Biochemist: Which surface of the target does this binder cover?

Structural biologist: A patch of helices, with the neighbouring loops and strand, on a bacterial PadR family transcriptional regulator. Every structure and outcome here is computed, and none is measured.

Biochemist: The target sequence is: MSTARTSPEDHLPLTPAVFAILLALADGEKHGYAIMQEAREHVSMGPGTLYGTLDRLLTAGLVVETGLSEDERRRYYRVTPLGRRVLTAETARLQRAVAMAQDKGIRPIEVKA

The 83-residue minibinder starts as: SALLARVRELAQELLVLLRRVAGPGAEEEEGDNELLNDTRALLRMAENNLAGADDDDPSEEDRRDARNMIQDLQQMMRRLRAQ

This is the structural model for those sequences.
Amino acid sequence: MSTARTSPEDHLPLTPAVFAILLALADGEKHGYAIMQEAREHVSMGPGTLYGTLDRLLTAGLVVETGLSEDERRRYYRVTPLGRRVLTAETARLQRAVAMAQDKGIRPIEVKA
Amino acid sequence: SALLARVRELAQELLVLLRRVAGPGAEEEEGDNELLNDTRALLRMAENNLAGADDDDPSEEDRRDARNMIQDLQQMMRRLRAQ
């Protein structure tokens, strides 16, 4: 069966959990606990939500499990090329949303850090 | 491994407490007990990642993961008490 979900735009908008997970994987492979810890910098996330979301991302082809560990019980994940395009497209969508808000005089609070 | 045993002990203690609060009918998938699902997911994560850890000389990654998992379980217990 061929899939019709190869266009990045078909996956948008992303939920905050999906965005945080893809962003956590943008700089390299991570195991599930590491993904969750990094995602928690941006969203509230428990282990159940992490695994449920990862399962959906695996099914959608945005993430894959990798077998880099000699220990078969270590399950690392990486973002696929489609997942990277989806993350890029969502970032562009968010940039547009910010621009639209600014056109109406809604300005982000300046943060030094 | 010793790290897994420490995480498992705390997770199982929390699961016992959660089952008493949720009652015997909490077998629904994605039920209304988010904390029970989180505790089970964390225990499975620990079993998958720490089972191969060396008993006498675990790696720094294994030690850090175990410590952080214990902290997560402690946070889950705080959430239970706040309910």

Call the best design so far the template. Is a variant with the binder swaps A2R/D62E tighter or looser than the starting template?

Structural biologist: Looser, by prediction. Binder A2, on helix 1, has no stable contact, while D62, on helix 3, forms a salt bridge with target R74. The variant cannot be placed reliably, so contacts don't show which swap is responsible.

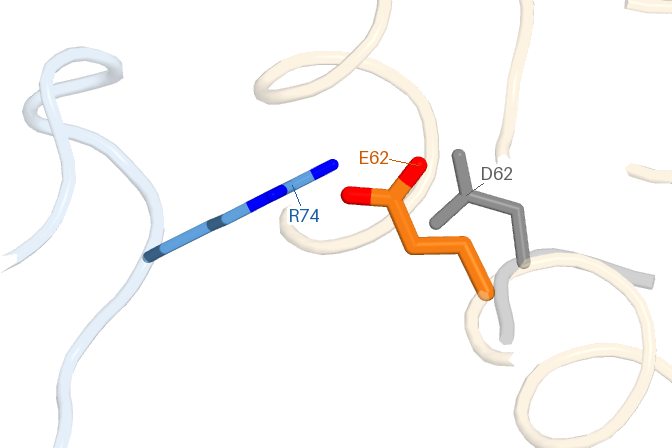
D62E beside target R74, with the variant laid onto the template's pose, the old side chain gray, the new one orange and target residues blue. Only one of the repeated predictions is pictured each time, with dashes for its possible hydrogen bonds; the text follows the consensus of the predictions, so the two can differ.

Biochemist: Does A41L/N49W improve binding?

Structural biologist: Yes, it is predicted to, and it becomes the template. On binder helix 2, N49 only grazes the target, whereas W49 rests against target R74 and makes a backbone hydrogen bond with it. Binder L41 keeps alanine's contact with target P47 but loses Y51. An aromatic ring against arginine plausibly helps, though neither swap is isolated here.

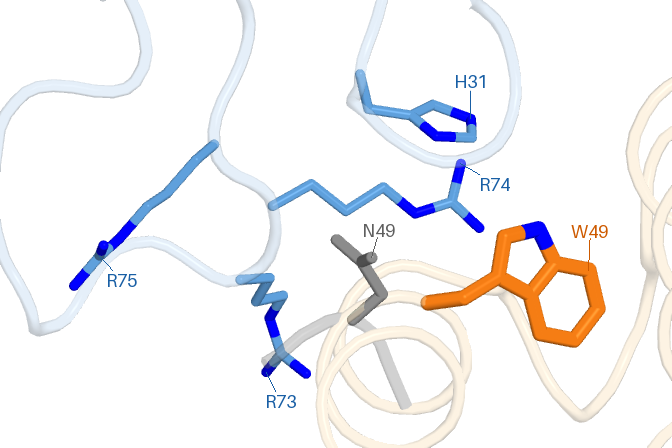
N49W with target H31, R73, R74 and R75.

Biochemist: If we introduce A51K/D72E, should we expect an improvement?

Structural biologist: No, expect a decline. Binder position 51 touches target R73 either way. On helix 3, E72 retains the salt bridge to target R40 but loses aspartate's hydrogen bond to target Y33. The longer acid may fit less well, although the lysine could also contribute.

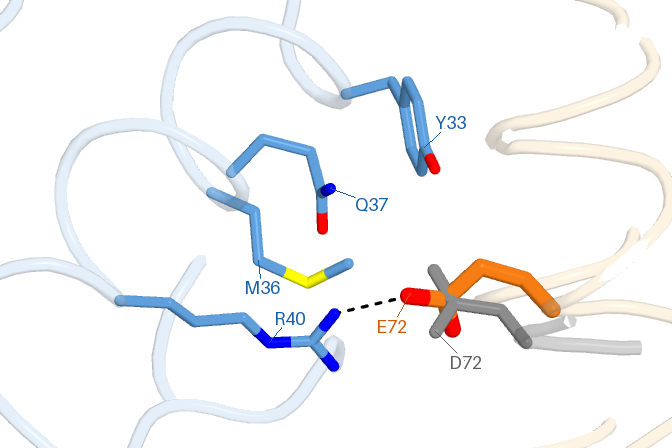
D72E with target Y33, M36, Q37 and R40.

Biochemist: Is A53D/N68V tighter or looser than the template?

Structural biologist: Far looser in the prediction, with no dependable pose. In the template, loop residue A53 brushes target R74, while N68 lies against target Y33 and Q37, with a backbone hydrogen bond to Y33. Branched, nonpolar valine may suit that helical position poorly, but I can't separate the swaps.

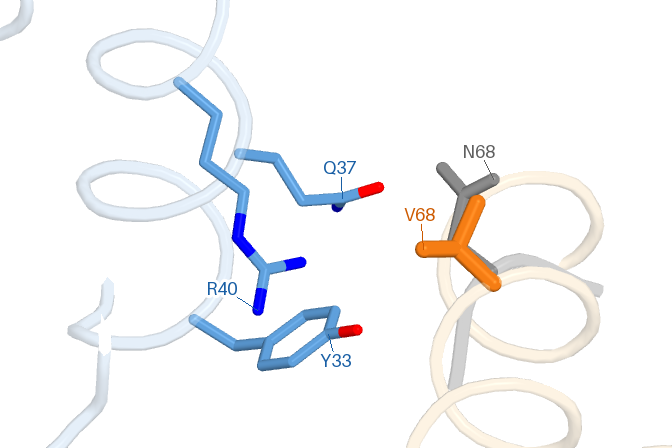
N68V with target Y33, Q37 and R40.

Biochemist: Does M45F/G52D improve binding?

Structural biologist: No, predicted binding is much worse, and the placement becomes uncertain. Binder M45 nestles among target Y33, M36, P47 and Y51, while G52 skims target R73 and R74. A rigid ring might not fit where flexible methionine does, or position 52 might lack room for a side chain.

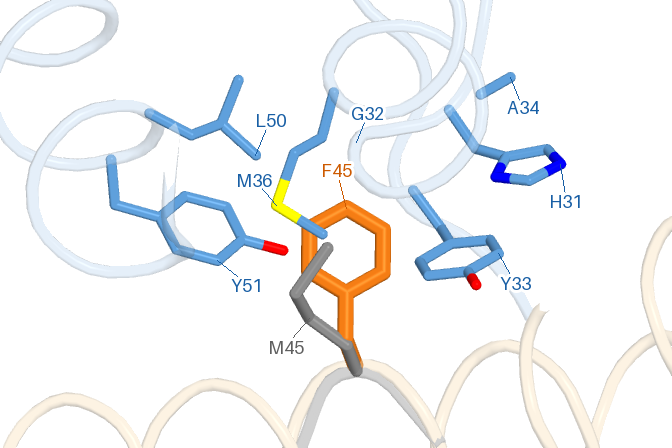
M45F, laid onto the template's pose, with target residues including Y33, M36, L50 and Y51.

Biochemist: Should we expect a gain from G52Y/N68S?

Structural biologist: No, expect weaker binding. Binder Y52 reaches target H31 and Y76. S68 still touches target Y33, but without the backbone hydrogen bond or the Q37 contact. Meanwhile, binder W49 and D62 both lose their hold on target R74.

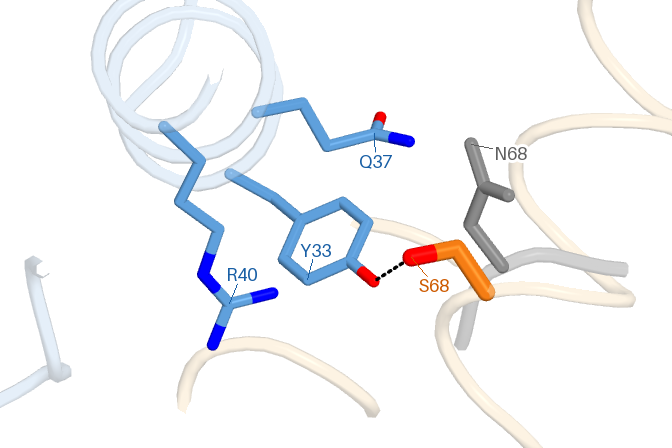
N68S with target Y33, Q37 and R40.

Biochemist: And G52Y alone, tighter or looser?

Structural biologist: Looser, as modelled, so the template stays. The tyrosine now leans on target R74, and again binder W49 and D62 lose their interactions with it. That shared loss suggests that bulk at position 52 disrupts a more useful arrangement around the arginine.

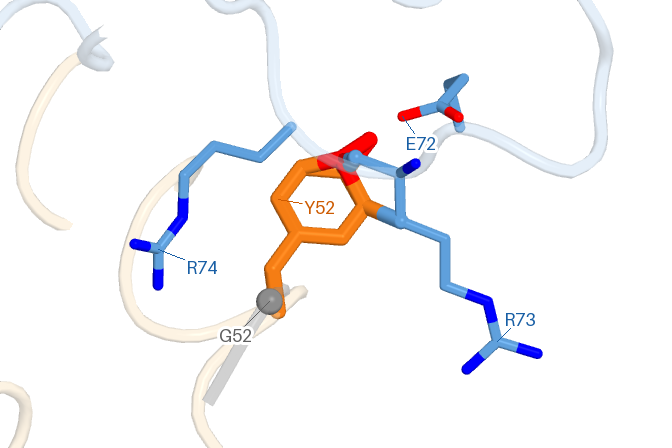
G52Y with target E72, R73 and R74.

Biochemist: Does W49Q/D72Y improve binding?

Structural biologist: No, it is predicted to be far worse, with no trustworthy pose. It removes both the ring lying on target R74 and the acid that engages target Y33 and R40. Either loss could matter.

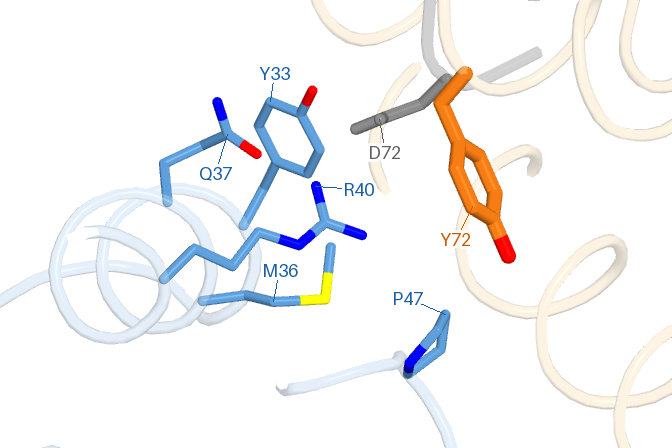
D72Y, laid onto the template's pose, with target Y33, M36, Q37, R40 and P47.

Biochemist: If we introduce L41G, should the binder improve?

Structural biologist: Yes, a large improvement is expected, and this becomes the template. Leucine sits against target P47, whereas glycine hardly touches P47 or Y51. Its neighbours gain, though: binder D38 meets target G46, binder L42 meets P47, and binder R44 meets Y51. I infer that removing the side chain lets helix 2 settle closer. The earlier A41L/N49W gain may therefore have come despite the leucine.

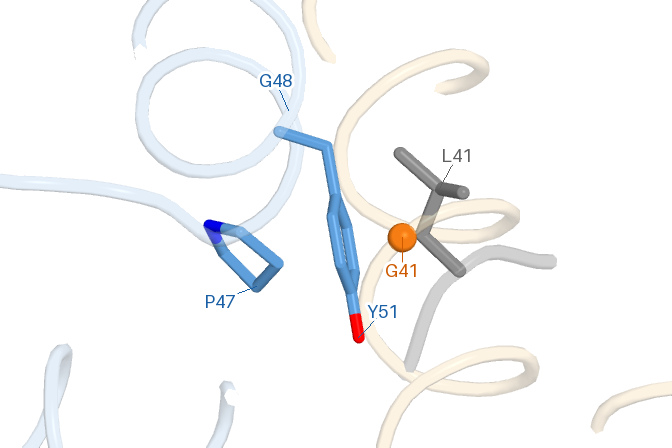
L41G with target P47, G48 and Y51.

Biochemist: Is M45I/D72I tighter or looser than that template?

Structural biologist: The prediction is looser. Binder I45 keeps most of methionine's contacts but loses target G32. I72 scarcely reaches the target and cannot supply the hydrogen bond to Y33 or the salt bridge to R40. Binder N68 and M69 also lose backbone hydrogen bonds to target Y33. The polar losses may outweigh gains elsewhere, but either swap could be responsible.

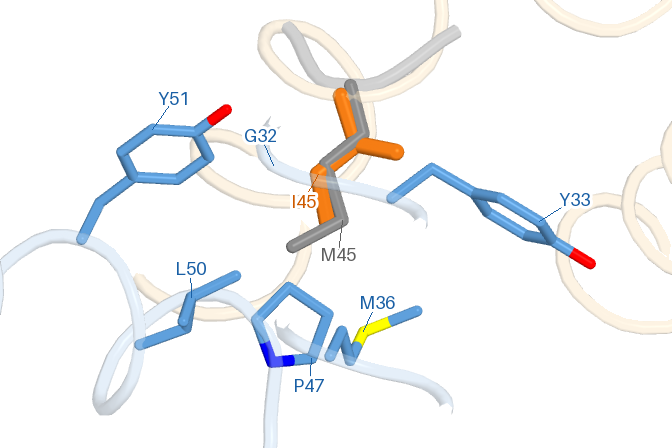
M45I with target G32, Y33, M36, P47, L50 and Y51.

Biochemist: Does W49F/D65F improve binding?

Structural biologist: Yes, in the prediction, and both swaps enter the template. Binder F49 preserves tryptophan's interactions with target R74. On helix 3, D65 touches only target Y33, while F65 spreads across H31, Y33 and A34. Binder N68 also gains a hydrogen bond to target Q37. Broader aromatic coverage is a plausible explanation, though the gain belongs to the pair.

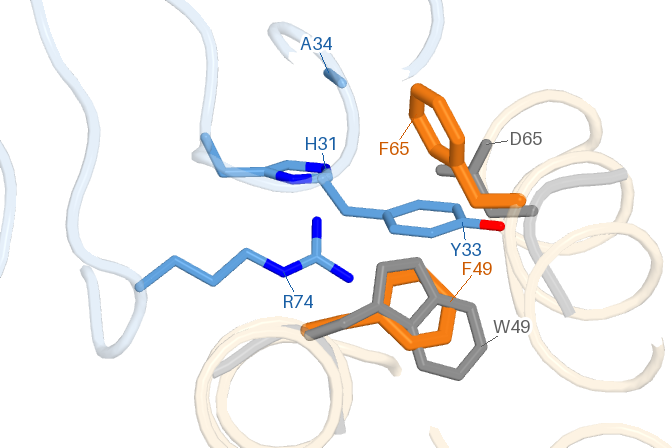
D65F and W49F with target H31, Y33, A34 and R74.

Biochemist: Should we expect D72F to help?

Structural biologist: No, expect a steep decline. The ring contacts target Y33, M36 and P47, but the Y33 hydrogen bond and R40 salt bridge disappear, and binder M45 and F65 lose some packing. This lone swap suggests that nonpolar contact cannot replace aspartate's polar interactions. That fits the declines of the variants carrying glutamate, tyrosine or isoleucine here.

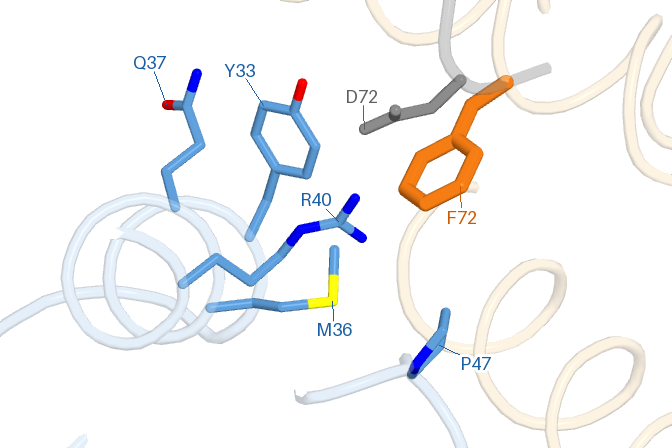
D72F with target Y33, M36, Q37, R40 and P47.

Biochemist: Is L36D/R63E tighter or looser?

Structural biologist: Neither; predicted affinity roughly matches the template, which stays. Neither binder position has a persistent target contact before or after, which probably explains why the added negative charge matters so little.

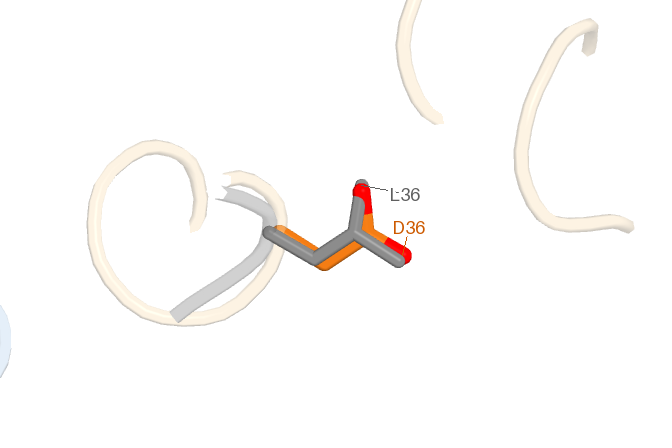
L36D, with no target residue near enough to be drawn.

Biochemist: Does G41I/R44W improve binding?

Structural biologist: No, it makes computed binding worse. Binder I41 contacts target P47 and Y51. W44 lies against target Y51 and R75, removing a positive charge that sat near R75. Yet binder D38, L42 and M45 lose their packing against target G46, P47 and G32, respectively. Bulk at position 41 may prop the helix away, consistent with L41G, though the tryptophan could share the blame.

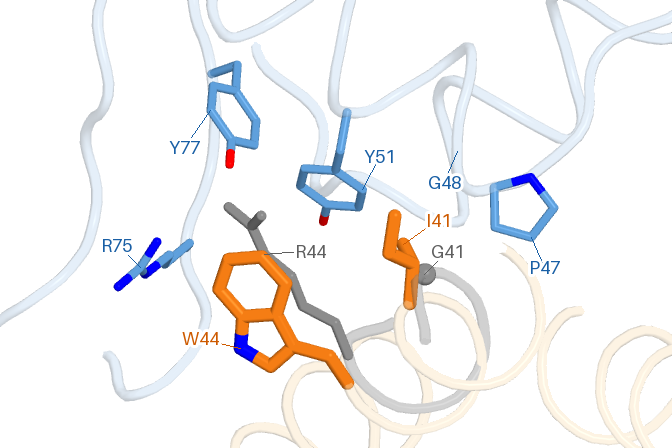
R44W and G41I with target P47, G48, Y51, R75 and Y77.

Biochemist: If we introduce N37L, should we expect a gain?

Structural biologist: No, expect no meaningful change, so the template keeps N37. Either side chain merely brushes target G48, apparently too peripheral for the extra hydrophobicity to count.

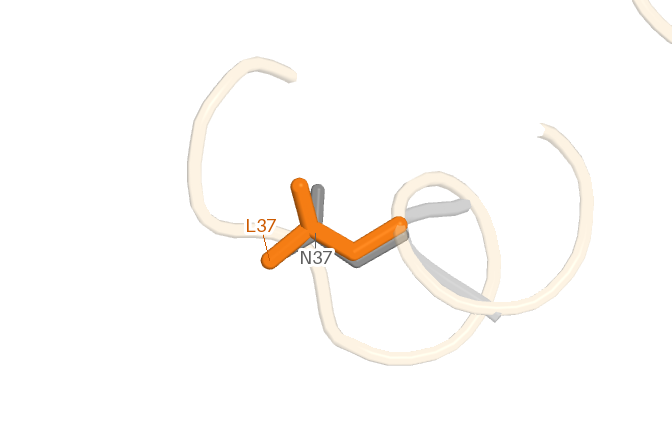
N37L, with no target residue near enough to be drawn.

Biochemist: Is F49D a tighter or a looser binder?

Structural biologist: Much looser, by prediction. Binder D49 keeps the backbone hydrogen bond with target R74 and adds hydrogen bonds to target H31 and the Y33 backbone. But neither it nor binder N48 packs against R74 any longer, and binder M45 loses target G32 and L50. The new polar bonds seem a poor exchange for the ring, perhaps because partly burying a charge is costly.

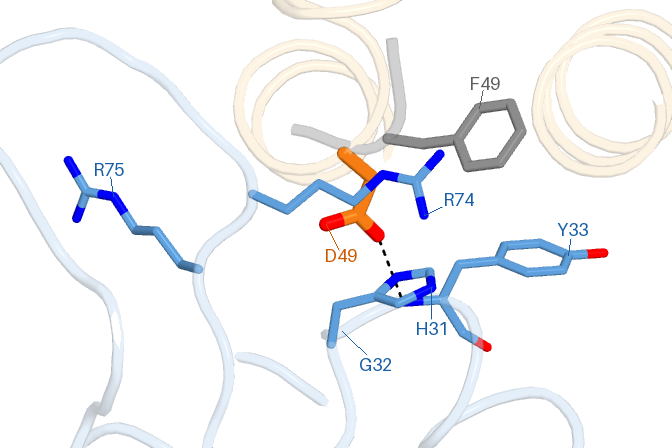
F49D with target H31, G32, Y33, R74 and R75.

Biochemist: Which design is best overall?

Structural biologist: The template carrying A41G/N49F/D65F relative to the start. It is predicted to bind far better than the starting design, with a confidently modelled interface.

Its sequence is: SALLARVRELAQELLVLLRRVAGPGAEEEEGDNELLNDTRGLLRMAENFLAGADDDDPSEEDRRFARNMIQDLQQMMRRLRAQ

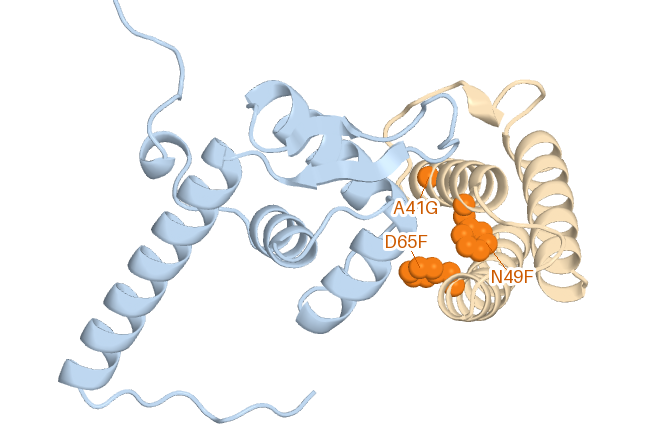
The whole final complex, with the target pale blue, the binder pale orange and the side chains that differ from the start as orange spheres.

Biochemist: So what does this target want from a binder?

Structural biologist: The predictions favor a helix 2 that lies close against target G46, P47, G48 and Y51, with glycine at binder position 41 and D38, L42 and R44 making the surrounding contacts. Flexible binder M45 fills the patch around target Y33, M36 and L50, although its replacements appear only in paired swaps. Target R74 is best served by an aromatic residue at binder position 49, alongside the salt bridge from D62.

On helix 3, they favor phenylalanine at 65 over target H31, Y33 and A34, at least together with binder F49. They also favor keeping asparagine at 68 beside target Q37 and, especially, aspartate at 72 to engage target Y33 and R40. They argue against bulk at binder positions 41 and 52, an acid at 49, and replacing D72, while the swaps at 36, 37 and 63 make little difference. On this surface, a side chain that adds contacts of its own can still weaken predicted binding when its neighbours lose theirs.